# Editing a minibinder against a bacterial serine/threonine protein kinase

The starting design is an 87-residue minibinder that lays its second helix across strands and a helix of the target, a bacterial serine/threonine protein kinase (possibly just one domain of it). Every structure and binding outcome here is computed, and none has been measured.

Target sequence: MISRAVLAVAGTLAIATACGCGKSFVIPTAPGFVKLEDQEPAYDYRATTADGVVVGVREIKHEPKGDTAFWVQAIKNQMRSMSGYALLETVEVTTKSGQKGTQMRFGHDEKGEPLLYWVTVFVTEKRIFVVEFGGTKAQLDRQATQLAWVLENFQGS

Starting binder: MKKNILFKVTYDKKKGELTVEAYEADLEELSLKELKKLKKKAKKNEKILEKFAKDNGSPYPSAGLDNFFNKVMLLQIEKVIKEKEKQ

Backbone model:
């Protein structure tokens, strides 16, 4: 009997690093969120809480080439065409791996209920990743730590 | 070799429902005729999305982001058309 060789831990780690070759991004599912297995056709990842916070990721090819400021402005321009949504704040984020993103915080007051829509863009050589958070202000406030943690652990290639 | 993301947008005005379908294609493998058809579809998508937003307003902020993705698709199609027309 030839026993399965116990691979060196370093070799296993190299194989685990190569696992990213088949995926363009990694995003964790935070505690209290449920990943949606039946994805909307336009989304590459979706998750939600029981009370209705939604996280979504979409990606596109990085074409035309542009820096983060270019892509942030492009998103702002198209979001401005929607009536009633205002850009409330723009925040810089940095992931644990050192990737820099820009979060645009949109809001709308629907019949006295504050609705928030936060859009974070990460730009890599090959791709544009857009991470969407949606819900009421109260809902996002309850999940603020988890949502920050999700962005900190995002990785895009 | 990166694939492009294309969109098909449908708006059912009676139900107030917007459907956005994403699919992959390699624009460089398409003919100029096919690319020009996609350009027309992308421009039609813009009109559909604008109409949806006007009719239904703010409750659908993802439609604004759909505008962004559709505009990027249009730019990518236009670039490949220009490249093929230079040959």
């Amino acid at each position: 009997m030839i026993s399965r060789a116990v691979l060196a831990v370093a070799g296993t780690l190299a194989i685990a690093t190569a696992c990213g070759c088949g995926k363009s991004f990694v995003i964790p599912t935070a505690p209290g969120f449920v990943k949606l297995e039946d994805q909307e056709p336009a989304y590459d990842y979706r998750a939600t809480t029981a009370d209705g916070v939604v996280v979504g990721v979409r990606e596109i090819k990085h074409e035309p080439k542009g820096d983060t400021a270019f892509w942030v402005q492009a998103i702002k321009n198209q979001m401005r065409s929607m009536s009633g949504y205002a850009l409330l704040e723009t925040v810089e984020v940095t992931t644990k791996s050192g990737q820099k993103g820009t979060q645009m915080r949109f809001g709308h007051d629907e019949k006295g209920e504050p609705l928030l829509y936060w859009v974070t863009v990460f730009v890599t050589e090959k791709r544009i990743f857009v991470v969407e958070f949606g819900g009421t202000k109260a809902q996002l406030d309850r999940q603020a730590t988890q949502l920050a943690w999700v962005l900190e652990n995002f990785q895009g290639s | 070799m990166k694939k492009n993301i294309l969109f098909k947008v449908t708006y059912d005005k009676k139900k107030g429902e917007l459907t956005v379908e994403a699919y992959e294609a390699d624009l460089e493998e398409l003919s100029l005729k096919e690319l020009k058809k996609l350009k027309k579809k992308a421009k039609k998508n813009e009109k559909i999305l604008e109409k949806f937003a006007k009719d239904n307003g703010s409750p659908y902020p993802s439609a604004g982001l759909d505008n962004f993705f559709n505009k990027v698709m249009l730019l990518q199609i236009e670039k490949v058309i220009k490249e093929k027309e230079k040959q």

On that second helix, binder Leu65, Phe68, Phe69 and Val72 cover a largely hydrophobic patch, while Asp66 and Lys79 form salt bridges with target Arg58 and Glu63. The binder's first helix and a strand add contacts at the edges.

Each candidate edits the best binder so far, called the parent, and is compared with it.

## 1. Positions 4, 64 and 69

Do Asn4→Gln, Gly64→Ala and Phe69→Tyr make a weaker binder? Strand residue Asn4 grazes target Lys61. In the second helix, Gly64 skims target Gln78, Met79 and Met82, and Phe69 rests on target Arg58, Ile60 and Val130.

Result: Not weaker, just about equivalent in the prediction, so the parent stays. The binder shifts and Ala64 settles against both methionines, while Gln4 and Tyr69 keep their predecessors' partners.

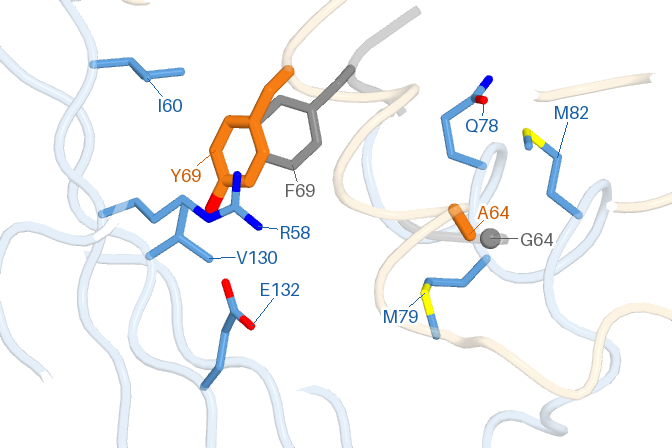
Phe69→Tyr and Gly64→Ala near target Arg58, Ile60, Met79 and Met82, with old side chains gray, new ones orange and target residues blue. Only one of the repeated predictions is pictured each time, with dashes for its possible hydrogen bonds; the text goes by what most predictions agree on, which may be fewer bonds.

## 2. Positions 4, 22 and 67

Do Asn4→Trp, Ala22→Val and Asn67→Tyr strengthen the binder's hold? Asn4 brushes target Lys61, strand residue Ala22 sits against target Pro41 and Ala42, and Asn67 lightly meets target Gln78 and Met82.

Result: No, predicted binding gets far weaker. No reliable placement emerges. All three side chains grow, so crowding is possible, but there are no contacts to confirm it.

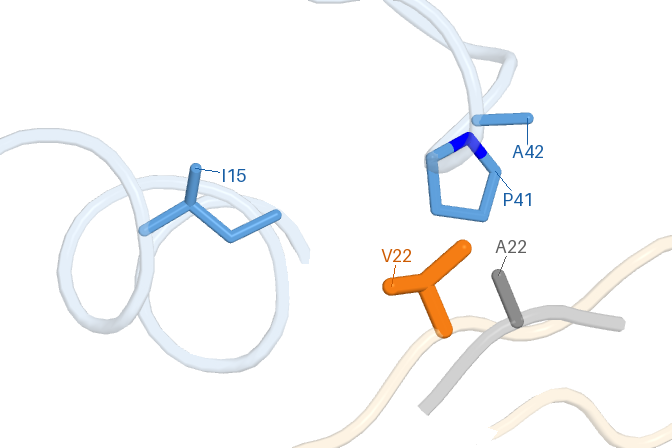
Ala22→Val beside target Ile15, Pro41 and Ala42.

## 3. Positions 4, 64 and 69

Would a candidate with Asn4→Thr, Gly64→Ala and Phe69→Thr outcompete the parent? Asn4 and Gly64 make only glancing contacts, whereas Phe69 covers target Arg58, Ile60 and Val130.

Result: Yes, it is predicted to, and it becomes the parent. Thr4 has no steady partner, Ala64 meets target Gln78 and Met79, and Thr69 keeps only target Ile60. As the binder shifts, its Phe7 reaches target Ala42, Leu65 reaches target Met79, and Ser62 gains a backbone hydrogen bond with target Arg58.

Candidate 1 also has Ala64, so that edit alone seems insufficient. A smaller residue at 69 may let the helix settle better, though position 4 differs too.

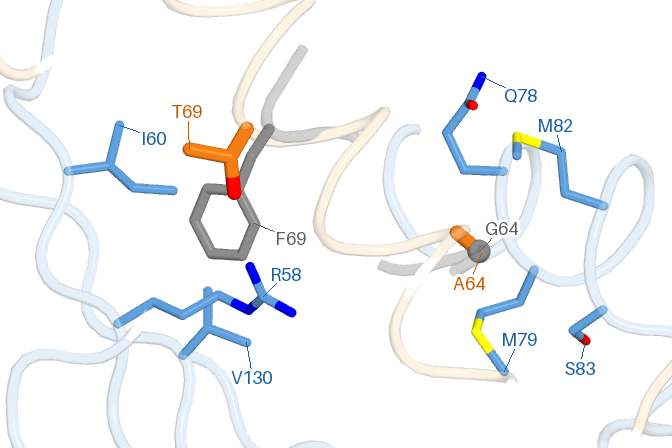
Gly64→Ala and Phe69→Thr with target Arg58, Ile60, Gln78 and Met79.

## 4. Positions 49, 58 and 68

Consider Leu49→Trp, Ser58→Phe and Phe68→Gly. Do they raise, lower or preserve binding? In the first helix, Leu49 grazes target Met82 and Ser58 hydrogen-bonds to target His108. Phe68 nestles among target Ile60, Trp71, Ala74, Ile75 and Gln78.

Result: They lower predicted binding sharply, leaving no dependable model of the complex. Glycine probably empties a hydrophobic pocket and loosens the helix, although either bulky addition could also interfere.

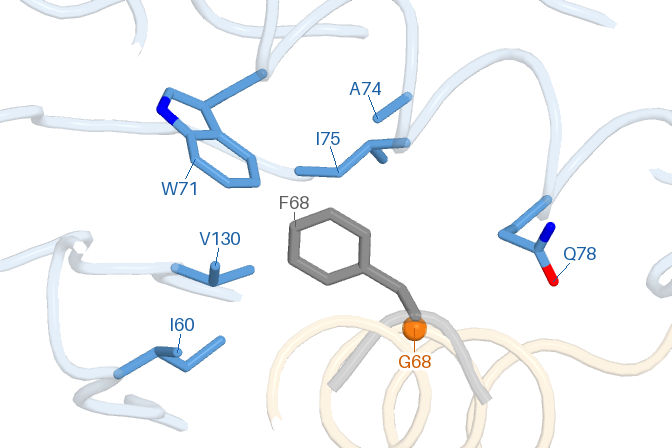
Phe68→Gly, laid onto the parent's pose, among target Ile60, Trp71, Ala74 and Ile75.

## 5. Positions 7, 62 and 79

Does the binder lose affinity with Phe7→Arg, Ser62→Asn and Lys79→Glu? Phe7 leans on target Ala42, Ser62 has its backbone bond with target Arg58, and Lys79 pairs with target Glu63.

Result: Yes, predicted affinity is lost. Asn62 keeps the bond, but Arg7 only skims the target and Glu79 loses steady contact. Replacing an attractive charge pair with two acids is a likely contributor.

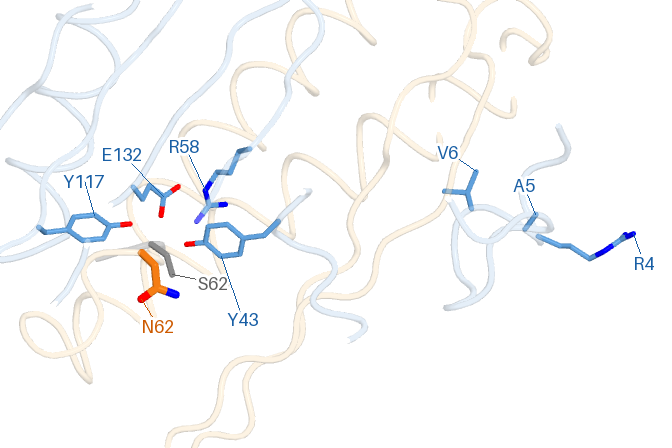
Ser62→Asn near target Tyr43, Arg58, Tyr117 and Glu132.

## 6. Positions 17, 18 and 66

Might Glu17→Phe, Leu18→Ala and Asp66→Leu weaken the binder? The two strand residues have no steady target partner, while Asp66 pairs with target Arg58.

Result: Yes, it is predicted to be much weaker. All three new residues only graze the target, and binder Asn67 loses its hydrogen bond to target Gln78. Leucine cannot balance the arginine's charge, which plausibly explains part of the drop.

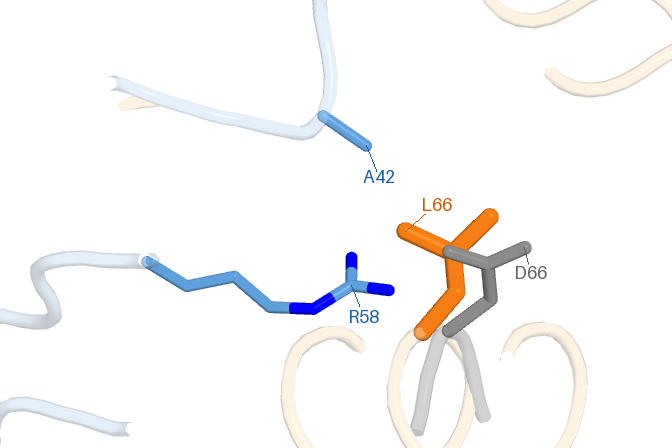
Asp66→Leu beside target Ala42 and Arg58.

## 7. Positions 7, 56 and 59

Do Phe7→Trp, Asn56→Phe and Pro59→Lys tighten the binder's grip? Phe7 contacts target Ala42. In the first helix, Asn56 has no steady partner and Pro59 brushes target Leu7 and Glu110.

Result: Yes, predicted binding strengthens, and this becomes the parent. Trp7 stays on target Ala42, while Phe56 and Lys59 make no lasting contact. The binder shifts, giving up some packing but gaining a backbone-to-backbone hydrogen bond between its Ser58 and target Ser83. Removing proline may let that stretch adjust, though no edit is tested alone.

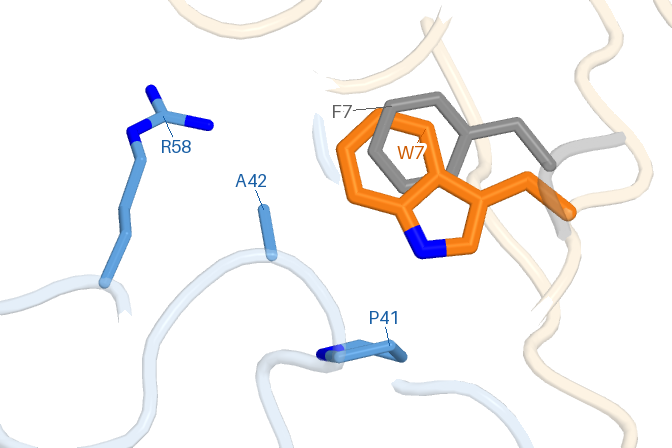
Phe7→Trp near target Pro41, Ala42 and Arg58.

## 8. Positions 18, 60 and 62

Would Leu18→Phe, Tyr60→Phe and Ser62→Thr beat the parent? Leu18 grazes target Leu7, loop residue Tyr60 has no steady target contact, and Ser62 bonds with target Arg58 through the backbone.

Result: No, the candidate is predicted to lose by a wide margin. Thr62 keeps its bond and adds target Tyr117, and neither phenylalanine engages the target. Binder Ser58 loses a hydrogen bond to target Ser83, but the contacts hardly explain so large a fall.

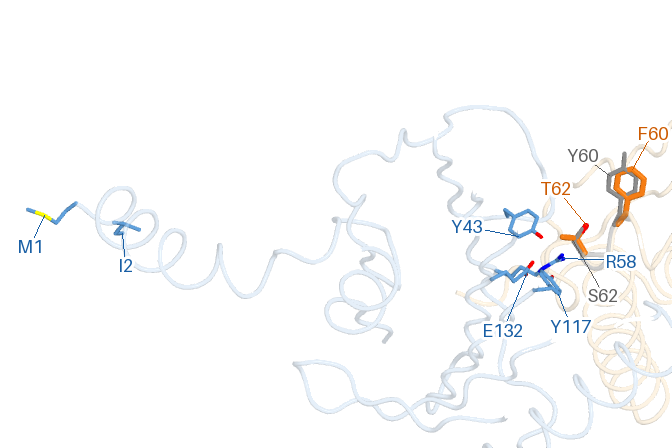
Ser62→Thr and Tyr60→Phe with target Tyr43, Arg58, Tyr117 and Glu132.

## 9. Positions 17, 24 and 66

Consider Glu17→Lys, Glu24→Gln and Asp66→Met. Does binding rise, fall or hold? Glu17 has no steady partner, strand residue Glu24 skims target Thr17, and Asp66 pairs with target Arg58.

Result: It falls in the prediction. Lys17 and Gln24 make no lasting contact, and Met66 only brushes target Ala42 and Arg58. The missing salt bridge is again a likely cause.

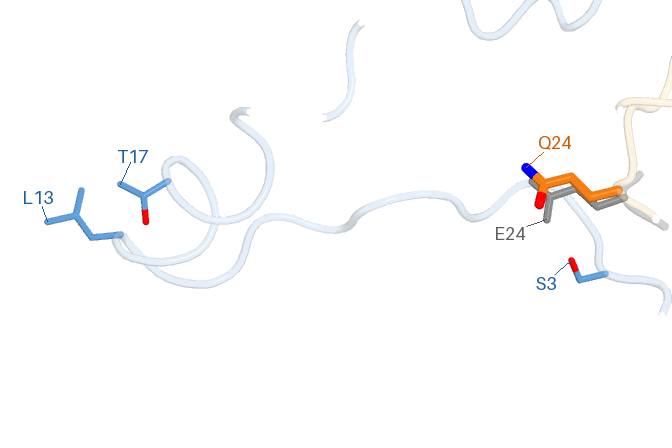
Glu24→Gln with target Ser3, Leu13 and Thr17.

## 10. Positions 1, 65 and 75

Do Met1→Val, Leu65→Asn and Leu75→Ile cost affinity? Met1 has no steady partner. Leu65 fits among target Ile75, Met79, Tyr117, Val119 and Glu132, and Leu75 lies on target Pro64 and Trp71.

Result: Yes, computed affinity drops. Val1 reaches target Lys61, Ile75 keeps only target Pro64, and Asn65 trades its packing for a hydrogen bond to target Tyr117. A polar amide probably suits this greasy pocket poorly.

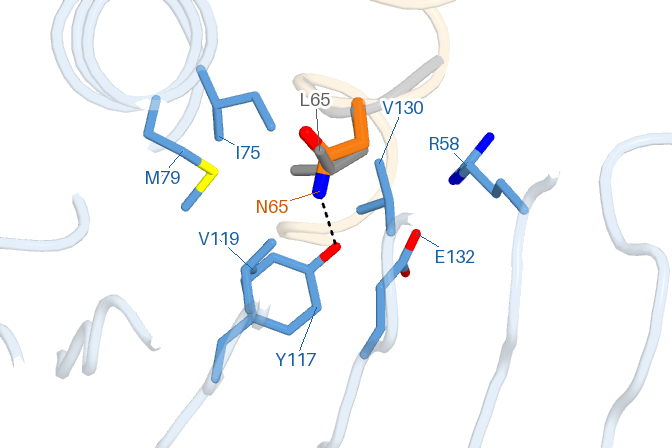
Leu65→Asn among target Ile75, Met79, Tyr117 and Val119.

## 11. Positions 16, 22 and 53

Is the binder weaker with Gly16→Ser, Ala22→Ser and Ala53→Ser? Strand residue Gly16 has no steady partner, Ala22 grazes target Ala14 and Pro41, and first-helix Ala53 rests on target Met82.

Result: Not weaker; predicted binding is roughly equal, and the parent stays. Ser16 remains unengaged, Ser22 skims target Pro41 and Ser53 keeps target Met82. These peripheral sites seem to have room for a small hydroxyl.

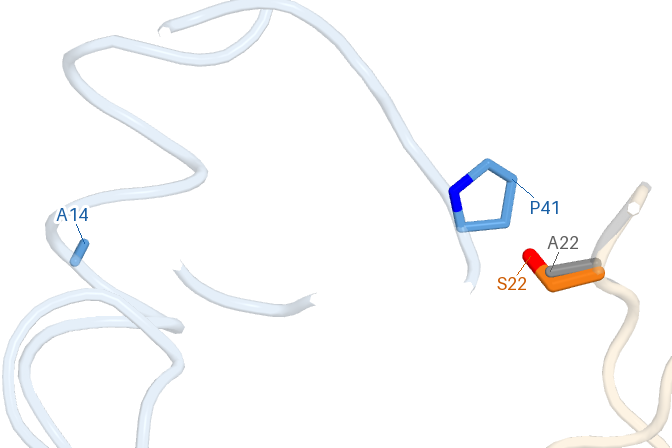
Ala22→Ser beside target Ala14 and Pro41.

## 12. Positions 17, 22 and 66

Do Glu17→Lys, Ala22→Gly and Asp66→Ser strengthen binding? Glu17 lacks a steady partner, Ala22 lightly meets target Ala14 and Pro41, and Asp66 bridges to target Arg58.

Result: No, modelled binding gets weaker. Lys17 and Gly22 make no lasting contact, while Ser66 hydrogen-bonds to the arginine. A neutral bond apparently cannot replace the charge pair, though Lys17, shared with candidate 9, may also contribute.

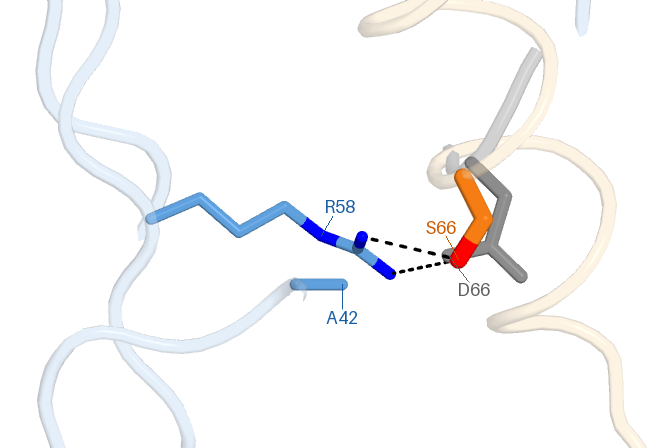
Asp66→Ser beside target Ala42 and Arg58.

## 13. Positions 65, 66 and 79

Would Leu65→Gln, Asp66→Phe and Lys79→Glu outcompete the parent? Leu65 fills the pocket by target Tyr117, while Asp66 and Lys79 pair with target Arg58 and Glu63.

Result: No, the candidate is expected to lose heavily. Gln65 packs only against target Val130, Phe66 lies on target Ala42 and Tyr43, and Glu79 grazes target Pro64. Both salt bridges, the pocket packing and binder Ser58's bonds to target Ser83 disappear, and the losses probably add up.

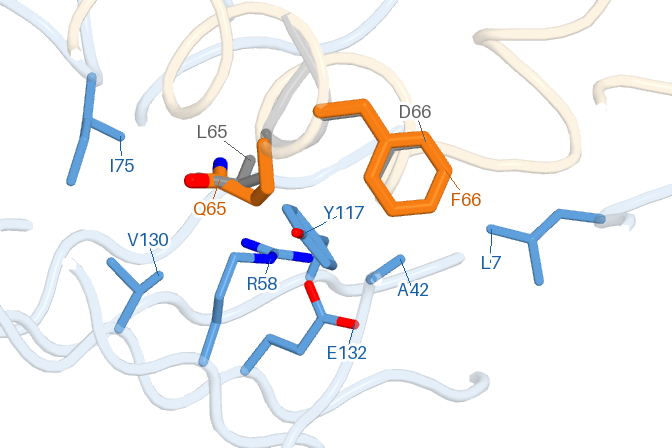
Leu65→Gln and Asp66→Phe with target Ala42, Arg58, Tyr117 and Val130.

## 14. Positions 50, 52 and 60

Consider Glu50→Asp, Phe52→Leu and Tyr60→Phe. Is binding raised, lowered or preserved? First-helix Glu50 brushes target Met82, while Phe52 and Tyr60 have no steady target partner.

Result: It is lowered greatly in the prediction. Asp50 and Phe60 only graze target Gln78 and Met82, respectively, and Leu52 stays unengaged. The binder shifts, and its Ser58 loses a bond to target Ser83. Candidate 8 shares that loss and Tyr60→Phe, so the tyrosine's hydroxyl may support the binder's own shape.

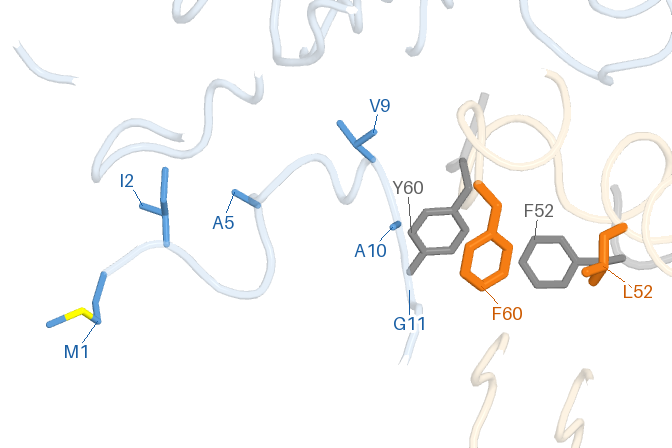
Tyr60→Phe and Phe52→Leu with target Met1, Ile2, Ala5 and Val9.

## 15. Positions 50, 61 and 62

Does affinity suffer with Glu50→Tyr, Pro61→Met and Ser62→Tyr? Glu50 skims target Met82. Early in the second helix, Pro61 sits on target Tyr85 and Tyr117, and Ser62 bonds with target Arg58.

Result: Yes, a great deal of predicted affinity is lost. Tyr50 brushes target Ser81, Met61 adds target Gly134, and Tyr62 moves its backbone bond to target Tyr43. Binder Ser58 lets go of target Ser83, suggesting that the extra bulk displaces this end of the helix.

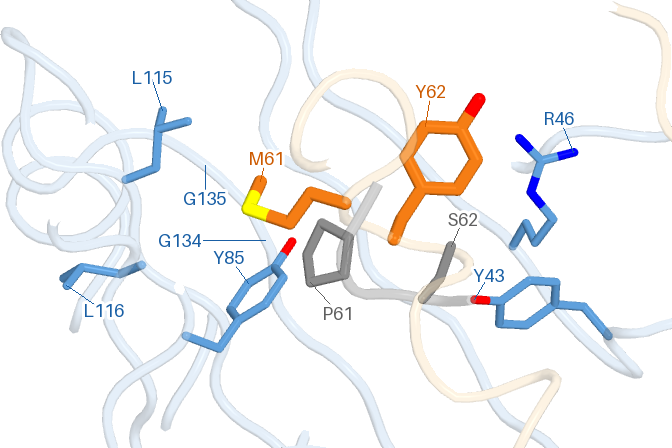
Pro61→Met and Ser62→Tyr with target Tyr43, Tyr85 and Gly134.

## What this target wants

The best design is candidate 7, carrying Asn4→Thr, Phe7→Trp, Asn56→Phe, Pro59→Lys, Gly64→Ala and Phe69→Thr. Its modelled interface is confident, and it is predicted to bind far better than the start.

Final binder: MKKTILWKVTYDKKKGELTVEAYEADLEELSLKELKKLKKKAKKNEKILEKFAKDFGSKYPSAALDNFTNKVMLLQIEKVIKEKEKQ

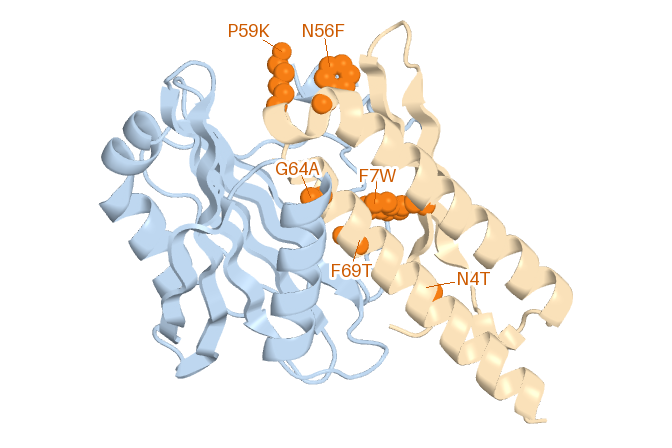
The final complex, with the target pale blue, the binder pale orange and side chains that differ from the start as orange spheres.

Because edits come in threes, each position's role is an inference. The predictions favor a hydrophobic face on the binder's second helix: Pro61 against target Tyr85 and Tyr117, Leu65 in the neighboring pocket, and Phe68, Val72 and Leu75 around target Trp71. Small residues fit at 64 and 69, and an aromatic at 7 covers target Ala42.

Around that core, they favor an acid at binder position 66 for target Arg58 and a base at 79 for target Glu63. Binder Ser58, Ser62, Asn67 and Gln76 supply hydrogen bonds, and Tyr60 looks worth keeping despite having no steady target contact.

The predictions argue against polar residues at 65, glycine at 68, added bulk at 58, 61 or 62, and breaking either salt bridge.